The starting design is an antibody Fv modelled against an ArsR family transcriptional regulator from bacteria.

Starting design: VH: EVQLVQSGAEVKKPGSSVKVSCKASGGNFRNSGFSWVRQAPGQGLEWMGGILIFYDKTNYAQKFQGRVTITADESTSTAYMELSSLRSEDTAVYYCARTDNIGFQIDSWGQGTLVTVSS VL: NFMLTQPHSVSESPGKTVTISCTRSSGSIGDYNVYWYQQRPGSAPTTVIYRDDKRPSGVPDRFSGSIDSSSNSASLTISGLKTEDEADYYCQSPDFDLITLVFGGGTKLTVL

Target: MINKRILDINKALSNATRINILKWLKDPEGNFPPHKDLGHFNDGVCGQNIQIKSGLSQPTISHYLSGMHRAGLLISTRHGKWTYFKRNEKVIKEYLNTLHQEL

Structure prediction before any mutation:
Amino acid sequence: MINKRILDINKALSNATRINILKWLKDPEGNFPPHKDLGHFNDGVCGQNIQIKSGLSQPTISHYLSGMHRAGLLISTRHGKWTYFKRNEKVIKEYLNTLHQEL
Amino acid sequence: EVQLVQSGAEVKKPGSSVKVSCKASGGNFRNSGFSWVRQAPGQGLEWMGGILIFYDKTNYAQKFQGRVTITADESTSTAYMELSSLRSEDTAVYYCARTDNIGFQIDSWGQGTLVTVSS
Amino acid sequence: NFMLTQPHSVSESPGKTVTISCTRSSGSIGDYNVYWYQQRPGSAPTTVIYRDDKRPSGVPDRFSGSIDSSSNSASLTISGLKTEDEADYYCQSPDFDLITLVFGGGTKLTVL
């Protein structure tokens, strides 16, 4: 049975850049330099680095990341003035399993 | 500590080009940005443009768009700035500055390169 | 985009305290880091304050930075002024929408 969460995720992923953000975050070390203040990717990738790699404006990327977070695809963590994003692997796994079973 | 060593002073004729080099030692070149900032005699600091090495992305101040090219060579840990169609008002000291990987925090300045444009 | 406005010059006697302001024309100054550079005649700039209020190693603790959200400004404060502090001082803040650095116009500090 397809529920509202699945439809919200489908909507969030109906954009090439938002799919690419998930793909990039699958391999942070290969796609991004670490943020200077943290030096690691334990809490994900800084939104500014995601914006730079995407080539899109800050308002557009902020909107995309907020939408993906509301859909449950991303986990956000704030350190100082910066927000870090990583994949919500549990939600992504549940989404893929549901699609496999229902489609 | 990061050290930035720039190429030597140059005297140029109007209409020519100049290419200034900035060799970095220490630090992680690939995870750095480089900005170019000039200072005309008696004037303040003027940002010209910058590069983020990891992304190979550049941005230029609108005033210099079309005349400035910023590049880098990872194999020599060297950043470059080329300014074309030189005019007398381009007479200035040109600084390279190393930044963090998002281009916002300068942590090191080169010694400056005087470029004099005269006929 | 925005501008950073500094007084053109300030002066004060040795041993006294001076404050150099840096006012942001649009957007909140508290949302972005502010950096301060010292430039002596004939020399490259050097960082004296980074990320609003932090000193690099080797910068004396008589240099301090602060942010005032109500006036949308940053300040560089130098206490216990010495003749060696006579220099030009620049504030700088990034434009996060692009790889862009915005410098203030600079302030000439004279120590009389």
């Amino acid at each position: 049975m397809i529920n509202k969460r699945i439809l919200d995720i489908n909507k969030a992923l109906s954009n090439a850049t938002r799919i690419n953000i998930l793909k990039w975050l699958k391999d942070p070390e290969g796609n991004f330099p670490p943020h200077k203040d943290l030096g690691h990717f334990n809490d994900g990738v800084c939104g500014q680095n995601i914006q730079i790699k995407s080539g899109l404006s800050q308002p557009t990327i902020s909107h995309y990341l907020s939408g993906m977070h509301r859909a449950g695809l991303l986990i956000s963590t704030r350190h100082g003035k910066w927000t870090y994003f990583k994949r919500n692997e549990k939600v992504i796994k549940e989404y893929l399993n549901t699609l496999h079973q229902e489609l | 500590e990061v050290q930035l060593v720039q190429s030597g002073a140059e005297v140029k004729k109007p209409g020519s080009s100049v290419k200034v080099s900035c060799k970095a030692s220490g630090g992680n070149f690939r995870n750095s940005g480089f900005s170019w900032v000039r200072q005309a005699p008696g004037q303040g600091l003027e940002w010209m443009g910058g590069i983020l090495i990891f992304y190979d992305k550049t941005n230029y101040a609108q005033k210099f768009q079309g005349r400035v090219t910023i590049t880098a060579d990872e194999s020599t840990s060297t950043a470059y700035m080329e300014l074309s169609s030189l005019r007398s008002e381009d007479t200035a000291v040109y600084y390279c500055a190393r930044t963090d990987n998002i281009g916002f925090q300068i942590d090191s300045w080169g010694q400056g390169t005087l470029v004099t444009v005269s006929s | 985009n925005f501008m950073l406005t500094q007084p053109h010059s300030v002066s004060e006697s040795p041993g006294k305290t001076v404050t150099i302001s840096c006012t942001r024309s649009s957007g909140s100054i508290g949302d972005y880091n502010v950096y301060w550079y010292q430039q002596r005649p004939g020399s490259a700039p050097t960082t004296v304050i980074y990320r609003d209020d932090k000193r690099p190693s080797g910068v004396p603790d008589r240099f301090s930075g602060s942010i005032d959200s109500s006036s949308n400004s940053a300040s560089l404060t130098i206490s216990g002024l010495k003749t060696e502090d006579e220099a030009d001082y620049y504030c700088q803040s990034p434009d996060f929408d692009l790889i862009t650095l915005v410098f203030g116009g600079g302030t000439k500090l004279t120590v009389l």

Binder residues are marked HC (heavy chain) or LC (light chain), unmarked residues are the target's, and numbering runs sequentially along each chain. The HC loops cover a patch around P33 and I52, while charged binder residues pair with K36, D37 and K81. Nothing here is measured; structures and outcomes alike are predictions. Each mutant is compared with its parent, the best design so far, and its replacements carry forward only if it does better.

## HC I102G and HC F104S

HC I102 and HC F104 both rest against Q48 and W82, the former also against I52. In what direction, if any, would I to G at HC position 102 and F to S at HC position 104 move binding?

Downward, by prediction. The small residues only graze the target, suggesting that useful packing is lost.

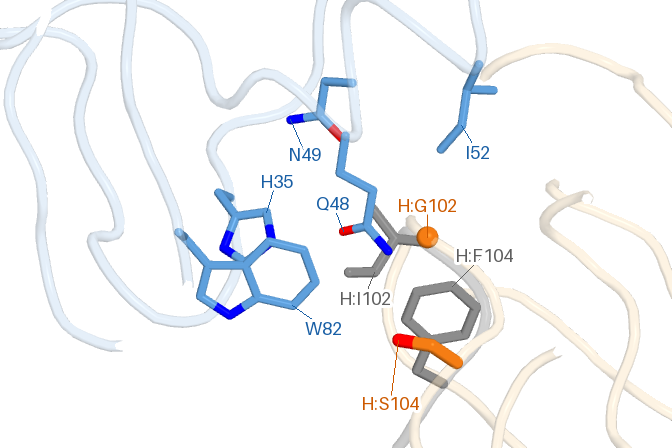
HC I102G and HC F104S near Q48, I52 and W82, with old side chains gray, new ones orange and target residues blue. Throughout, dashed lines are the polar contacts of just the one model drawn; only those that persist from model to model count as bonds in the text.

## HC Y55T and HC D107W

HC Y55 contacts P33, I52 and K53 and hydrogen-bonds to N49; HC D107 forms a salt bridge with K36. Would I regret ordering Y to T at HC position 55 with D to W at HC position 107?

Probably; predicted binding gets far worse. No reliable pose emerges, and losing either the ring or the charge could be responsible.

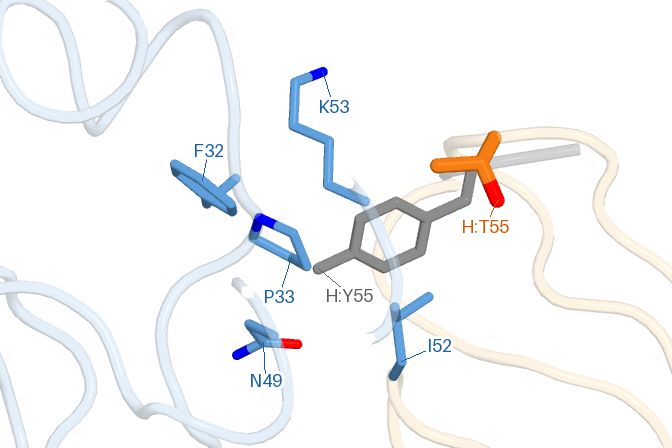
HC Y55T laid onto the parent's pose, near P33, N49, I52 and K53.

## HC N31L and HC Y55T

HC N31, like HC Y55, lies against P33. Would N to L at HC position 31 with Y to T at HC position 55 be a gain or a loss?

A large predicted loss, again without a dependable pose. The shared replacement points to the tyrosine, though neither mutant isolates it.

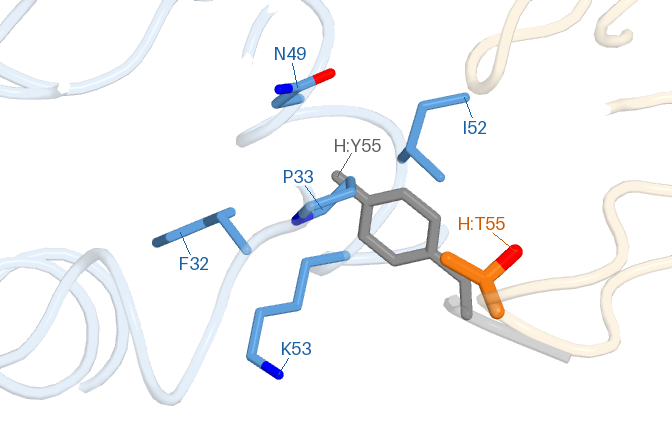
HC Y55T with P33, N49, I52 and K53.

## HC F54Y and LC D31Y

HC F54 covers the target's N31, F32 and P33; LC D31 brushes K81. With F to Y at HC position 54 and D to Y at LC position 31, how would the binder fare?

Likely on par with the parent, which stays. HC Y54 keeps the packing and hydrogen-bonds to the F32 backbone, and LC Y31 bonds to Q58. These modelled bonds may only repay the cost of displacing water.

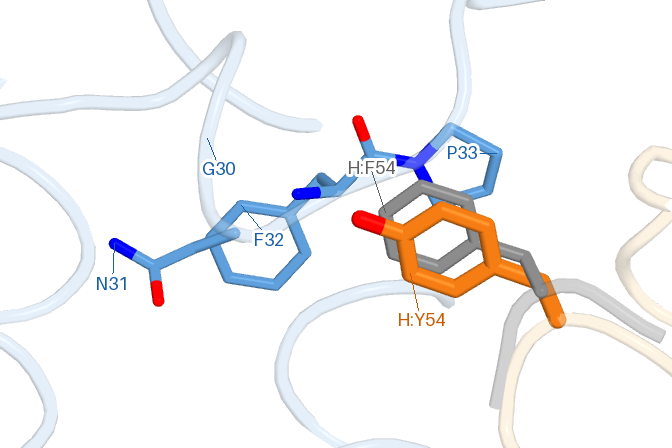
HC F54Y beside the target's N31, F32 and P33.

## HC N101P and HC I102V

HC N101 touches P33 and hydrogen-bonds to the P34 backbone; HC I102 meets Q48, I52 and W82. Which way, if any, would N to P at HC position 101 and I to V at HC position 102 move binding?

Upward, by prediction, making this the parent. HC P101 keeps P33 without the hydrogen bond, HC V102 keeps I52, and HC N31 gains P34. Proline may stiffen the loop favorably, but the two effects cannot be separated.

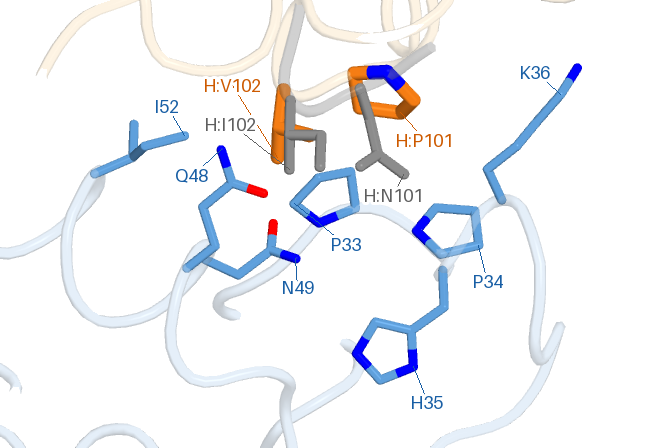
HC N101P and HC I102V near P33, P34 and I52.

## HC T58A and HC D107E

HC T58 makes no lasting contact; HC D107 pairs with K36. Is T to A at HC position 58 with D to E at HC position 107 something I'd regret ordering?

No, predicted binding improves, and both carry forward. HC A58 still makes no lasting contact, HC E107 keeps the salt bridge, and HC R98 no longer sits close to K36. Less repulsion between those positive charges may explain the gain.

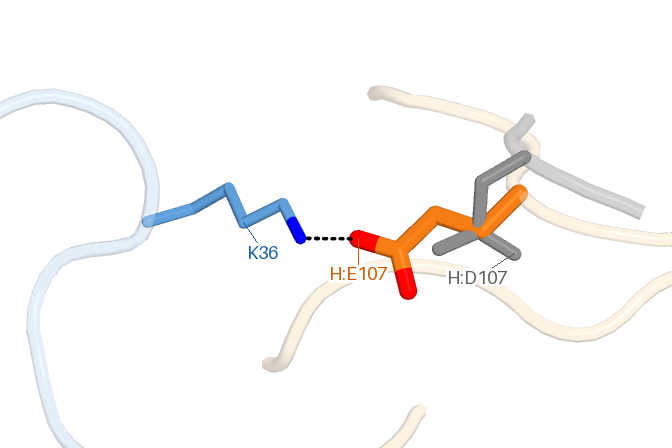
HC D107E beside K36.

## HC F54Y and LC N33K

HC F54 lies along the target's N31 to P33; LC N33 now only skims D37, K81 and W82. Would F to Y at HC position 54 with N to K at LC position 33 be a gain or a loss?

A large computed loss, with no trustworthy pose. The tyrosine is tolerated in an earlier mutant, so suspicion falls on placing a positive charge near K81.

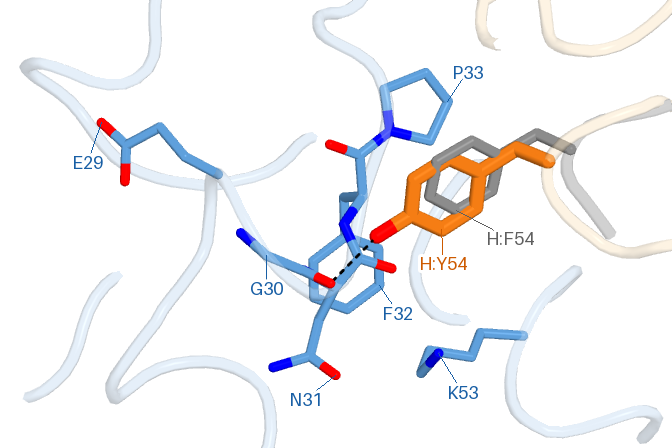
HC F54Y with the target's N31, F32, P33 and K53.

## LC D52P and LC D97L

LC D52 forms a salt bridge with K81; LC D97 grazes Q51, Q58 and P59. Were the binder to carry D to P at LC position 52 and D to L at LC position 97, how would it fare?

It is expected to do far worse. LC P52 loses steady contact, LC L97 just brushes Q58, and HC D100 leaves K36. The missing salt bridge is a plausible cause, though proline could also distort the loop.

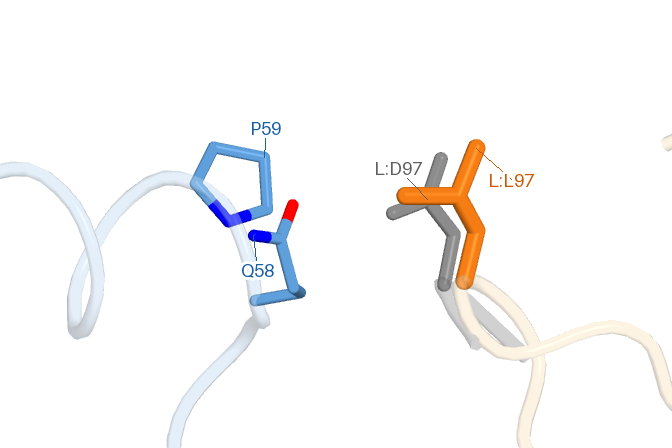
LC D97L near Q58 and P59.

## HC Y55P and LC I99L

HC Y55 engages P33, N49, I52 and K53; LC I99 lightly touches Q51 and I52. In what direction, if any, would Y to P at HC position 55 and I to L at LC position 99 move binding?

Sharply downward, by prediction, and the pose is uncertain. Leucine is a mild replacement, so the lost tyrosine is again the likelier cause.

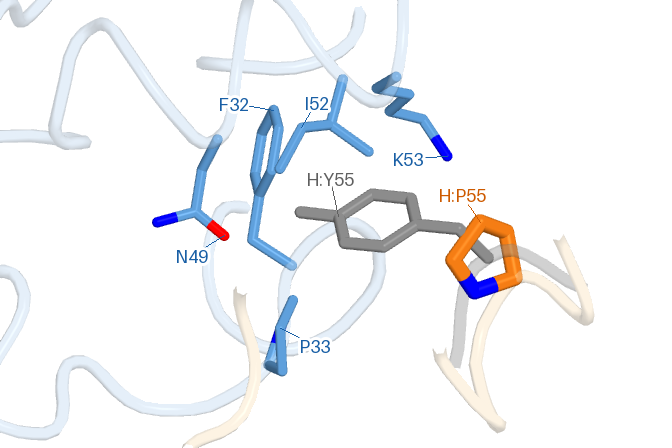
HC Y55P laid onto the parent's pose, near P33, N49, I52 and K53.

## LC I29Y and LC D97H

LC I29 skims K81, as LC D97 does Q51, Q58 and P59. Would I regret ordering I to Y at LC position 29 with D to H at LC position 97?

Not really; predicted binding is about unchanged, and the parent stays. Their backbones bond to K81 and Q51 respectively, and the histidine settles against Q58 and P59. HC F104 gains W82 and LC D31 pairs with R78, while LC G30 loses its K81 bond. The added contacts do not explain the tie.

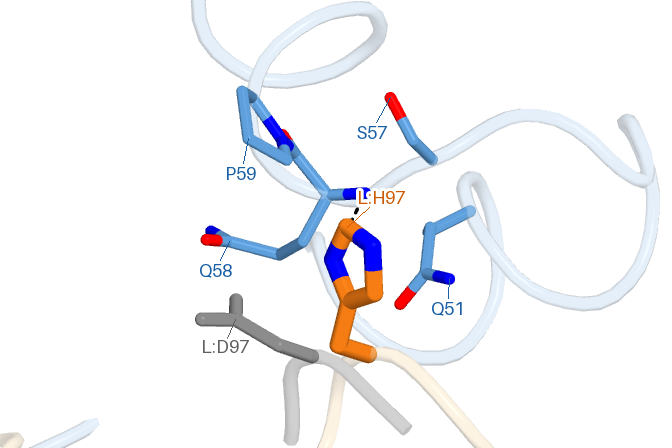
LC D97H near Q51, Q58 and P59.

## LC Y32D and LC F96S

The LC Y32 backbone bonds to K81; LC F96 leans on Q48 and W82. Would Y to D at LC position 32 with F to S at LC position 96 be a gain or a loss?

A predicted gain, giving a new parent. LC D32 keeps the backbone bond, and LC S96 trades packing for a backbone bond to Q48. Negative charge near K81 may help, as may reduced bulk beside Q48.

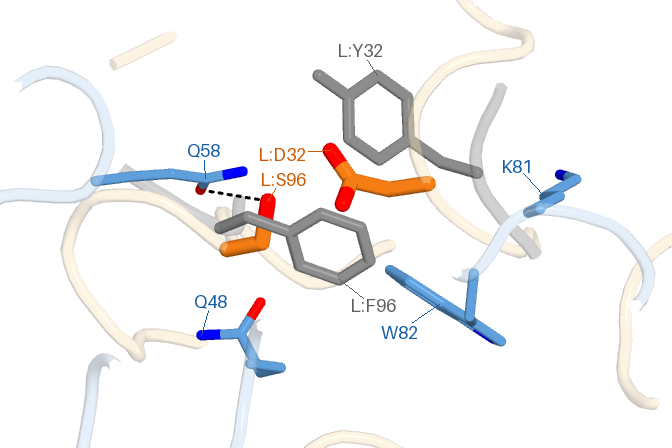
LC Y32D and LC F96S near Q48, K81 and W82.

## HC F54D and LC S96I

HC F54 covers the target's N31 to P33; the LC S96 backbone bonds to Q48. How would the binder fare with F to D at HC position 54 and S to I at LC position 96?

Far worse, by prediction, without a reliable pose. Aspartate probably suits the ring's site poorly, though isoleucine might also crowd Q48.

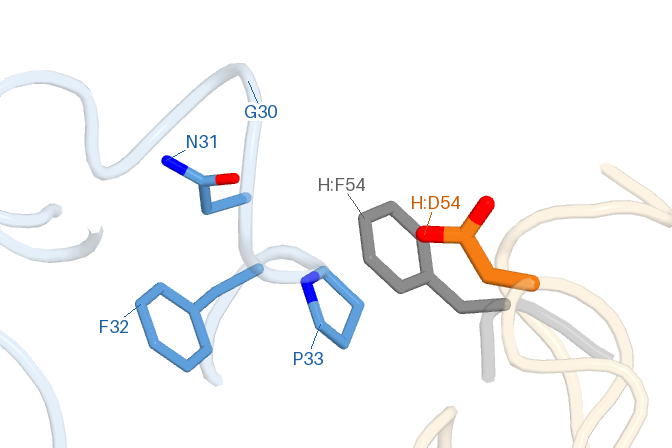
HC F54D laid onto the parent's pose, beside the target's N31, F32 and P33.

## HC K57E and HC D100Q

HC K57 brushes I52 and G55; HC D100 lies against K36. Which way, if any, would K to E at HC position 57 and D to Q at HC position 100 move binding?

Steeply downward, as computed. HC E57 still brushes I52 and HC Q100 still meets K36. Despite some new contacts elsewhere, HC V102 and LC I99 lose I52, and LC S96 loses its Q48 bond. The altered charges may shift the whole fit.

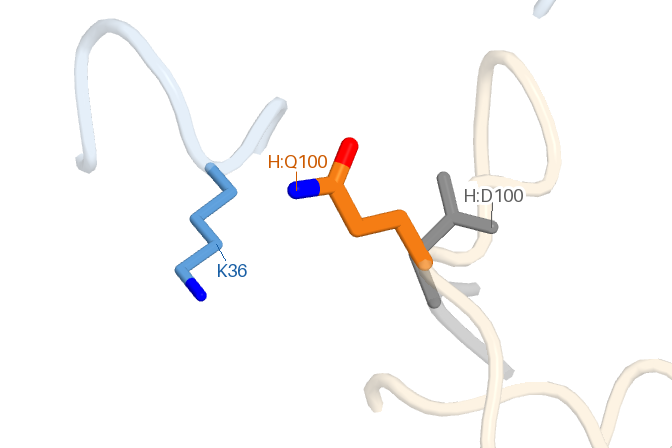
HC D100Q beside K36.

## HC F54M and HC K57N

HC F54 rests on the target's N31 to P33; HC K57 skims I52 and G55. Would I regret ordering F to M at HC position 54 with K to N at HC position 57?

Probably; predicted binding gets much worse, with no dependable pose. Flexible methionine may be a poor substitute for a ring, or the lysine may matter more than its contacts suggest.

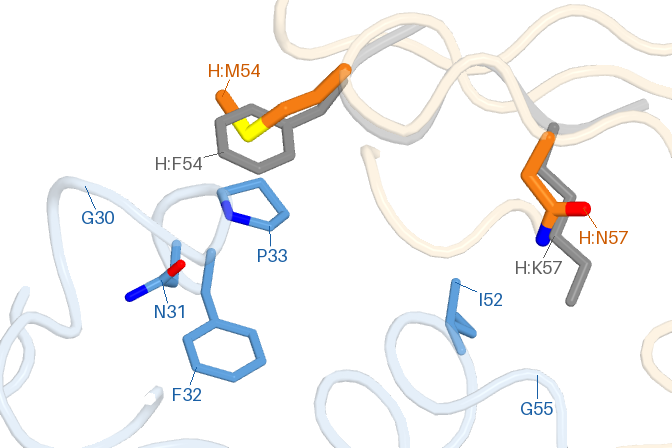
HC F54M and HC K57N with F32, P33, I52 and G55.

## HC F104V and LC N33W

HC F104 contacts Q48; LC N33 lies against K81 and hydrogen-bonds to it. Would F to V at HC position 104 with N to W at LC position 33 be a gain or a loss?

A predicted loss. HC V104 meets W82 instead, HC V102 picks up Q48, and LC W33 touches K81 without bonding. LC S96 also loses its Q48 bond, so weakened polar contacts may be the cost.

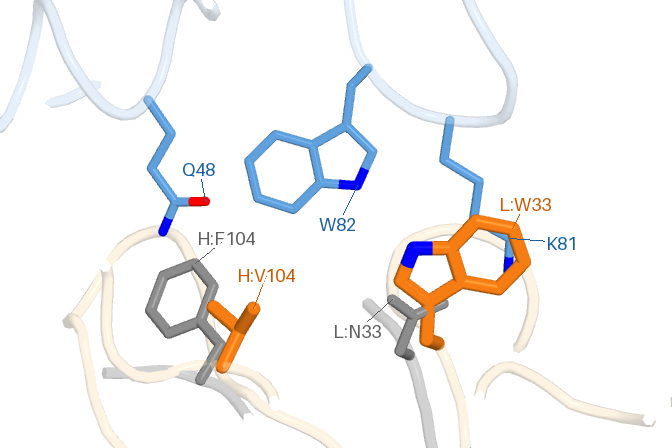
HC F104V and LC N33W near Q48, K81 and W82.

## HC F104M and LC G30L

HC F104 rests on Q48; the LC G30 backbone bonds to K81. Were the binder to carry F to M at HC position 104 and G to L at LC position 30, how would it fare?

It is expected to do worse than the parent. Both contacts persist, leaving the drop unexplained; the ring's shape or glycine's backbone freedom may matter.

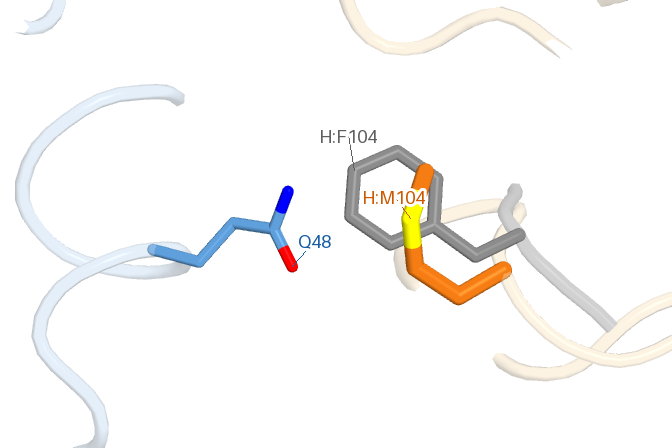
HC F104M beside Q48.

## The resulting design

The best design overall is the mutant that introduces LC Y32D and LC F96S, inheriting HC N101P, HC I102V, HC T58A and HC D107E. It is predicted to bind far better than the start, with moderate confidence in its modelled interface.

Final design: VH: EVQLVQSGAEVKKPGSSVKVSCKASGGNFRNSGFSWVRQAPGQGLEWMGGILIFYDKANYAQKFQGRVTITADESTSTAYMELSSLRSEDTAVYYCARTDPVGFQIESWGQGTLVTVSS VL: NFMLTQPHSVSESPGKTVTISCTRSSGSIGDDNVYWYQQRPGSAPTTVIYRDDKRPSGVPDRFSGSIDSSSNSASLTISGLKTEDEADYYCQSPDSDLITLVFGGGTKLTVL

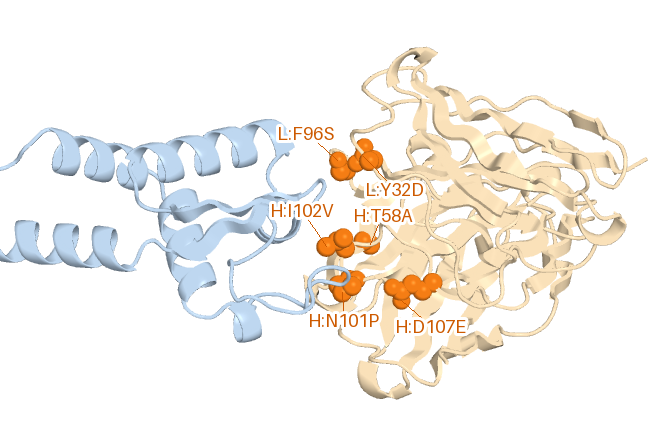
The final complex, with the target pale blue, the binder pale orange and side chains that differ from the start as orange spheres.

## What does this target want from a binder?

The predictions favor aromatic rings on the patch around P33 and I52: phenylalanine or possibly tyrosine at HC 54, and tyrosine at HC 55. Compact HC P101 and HC V102 sit alongside, with HC F104 and a small LC S96 at Q48. They also favor complementary charges: HC D100 and HC E107 at K36, LC R51 at D37, and LC D32 and LC D52 near K81, which LC N33 and the LC G30 backbone hold by hydrogen bonds.

They disfavor removing those HC rings, stripping the acids that meet K36 and K81, putting lysine or tryptophan at LC 33, and possibly replacing HC K57. Extra contacts alone do not ensure a predicted gain. Because every mutant carries two replacements, each single-position preference remains an inference.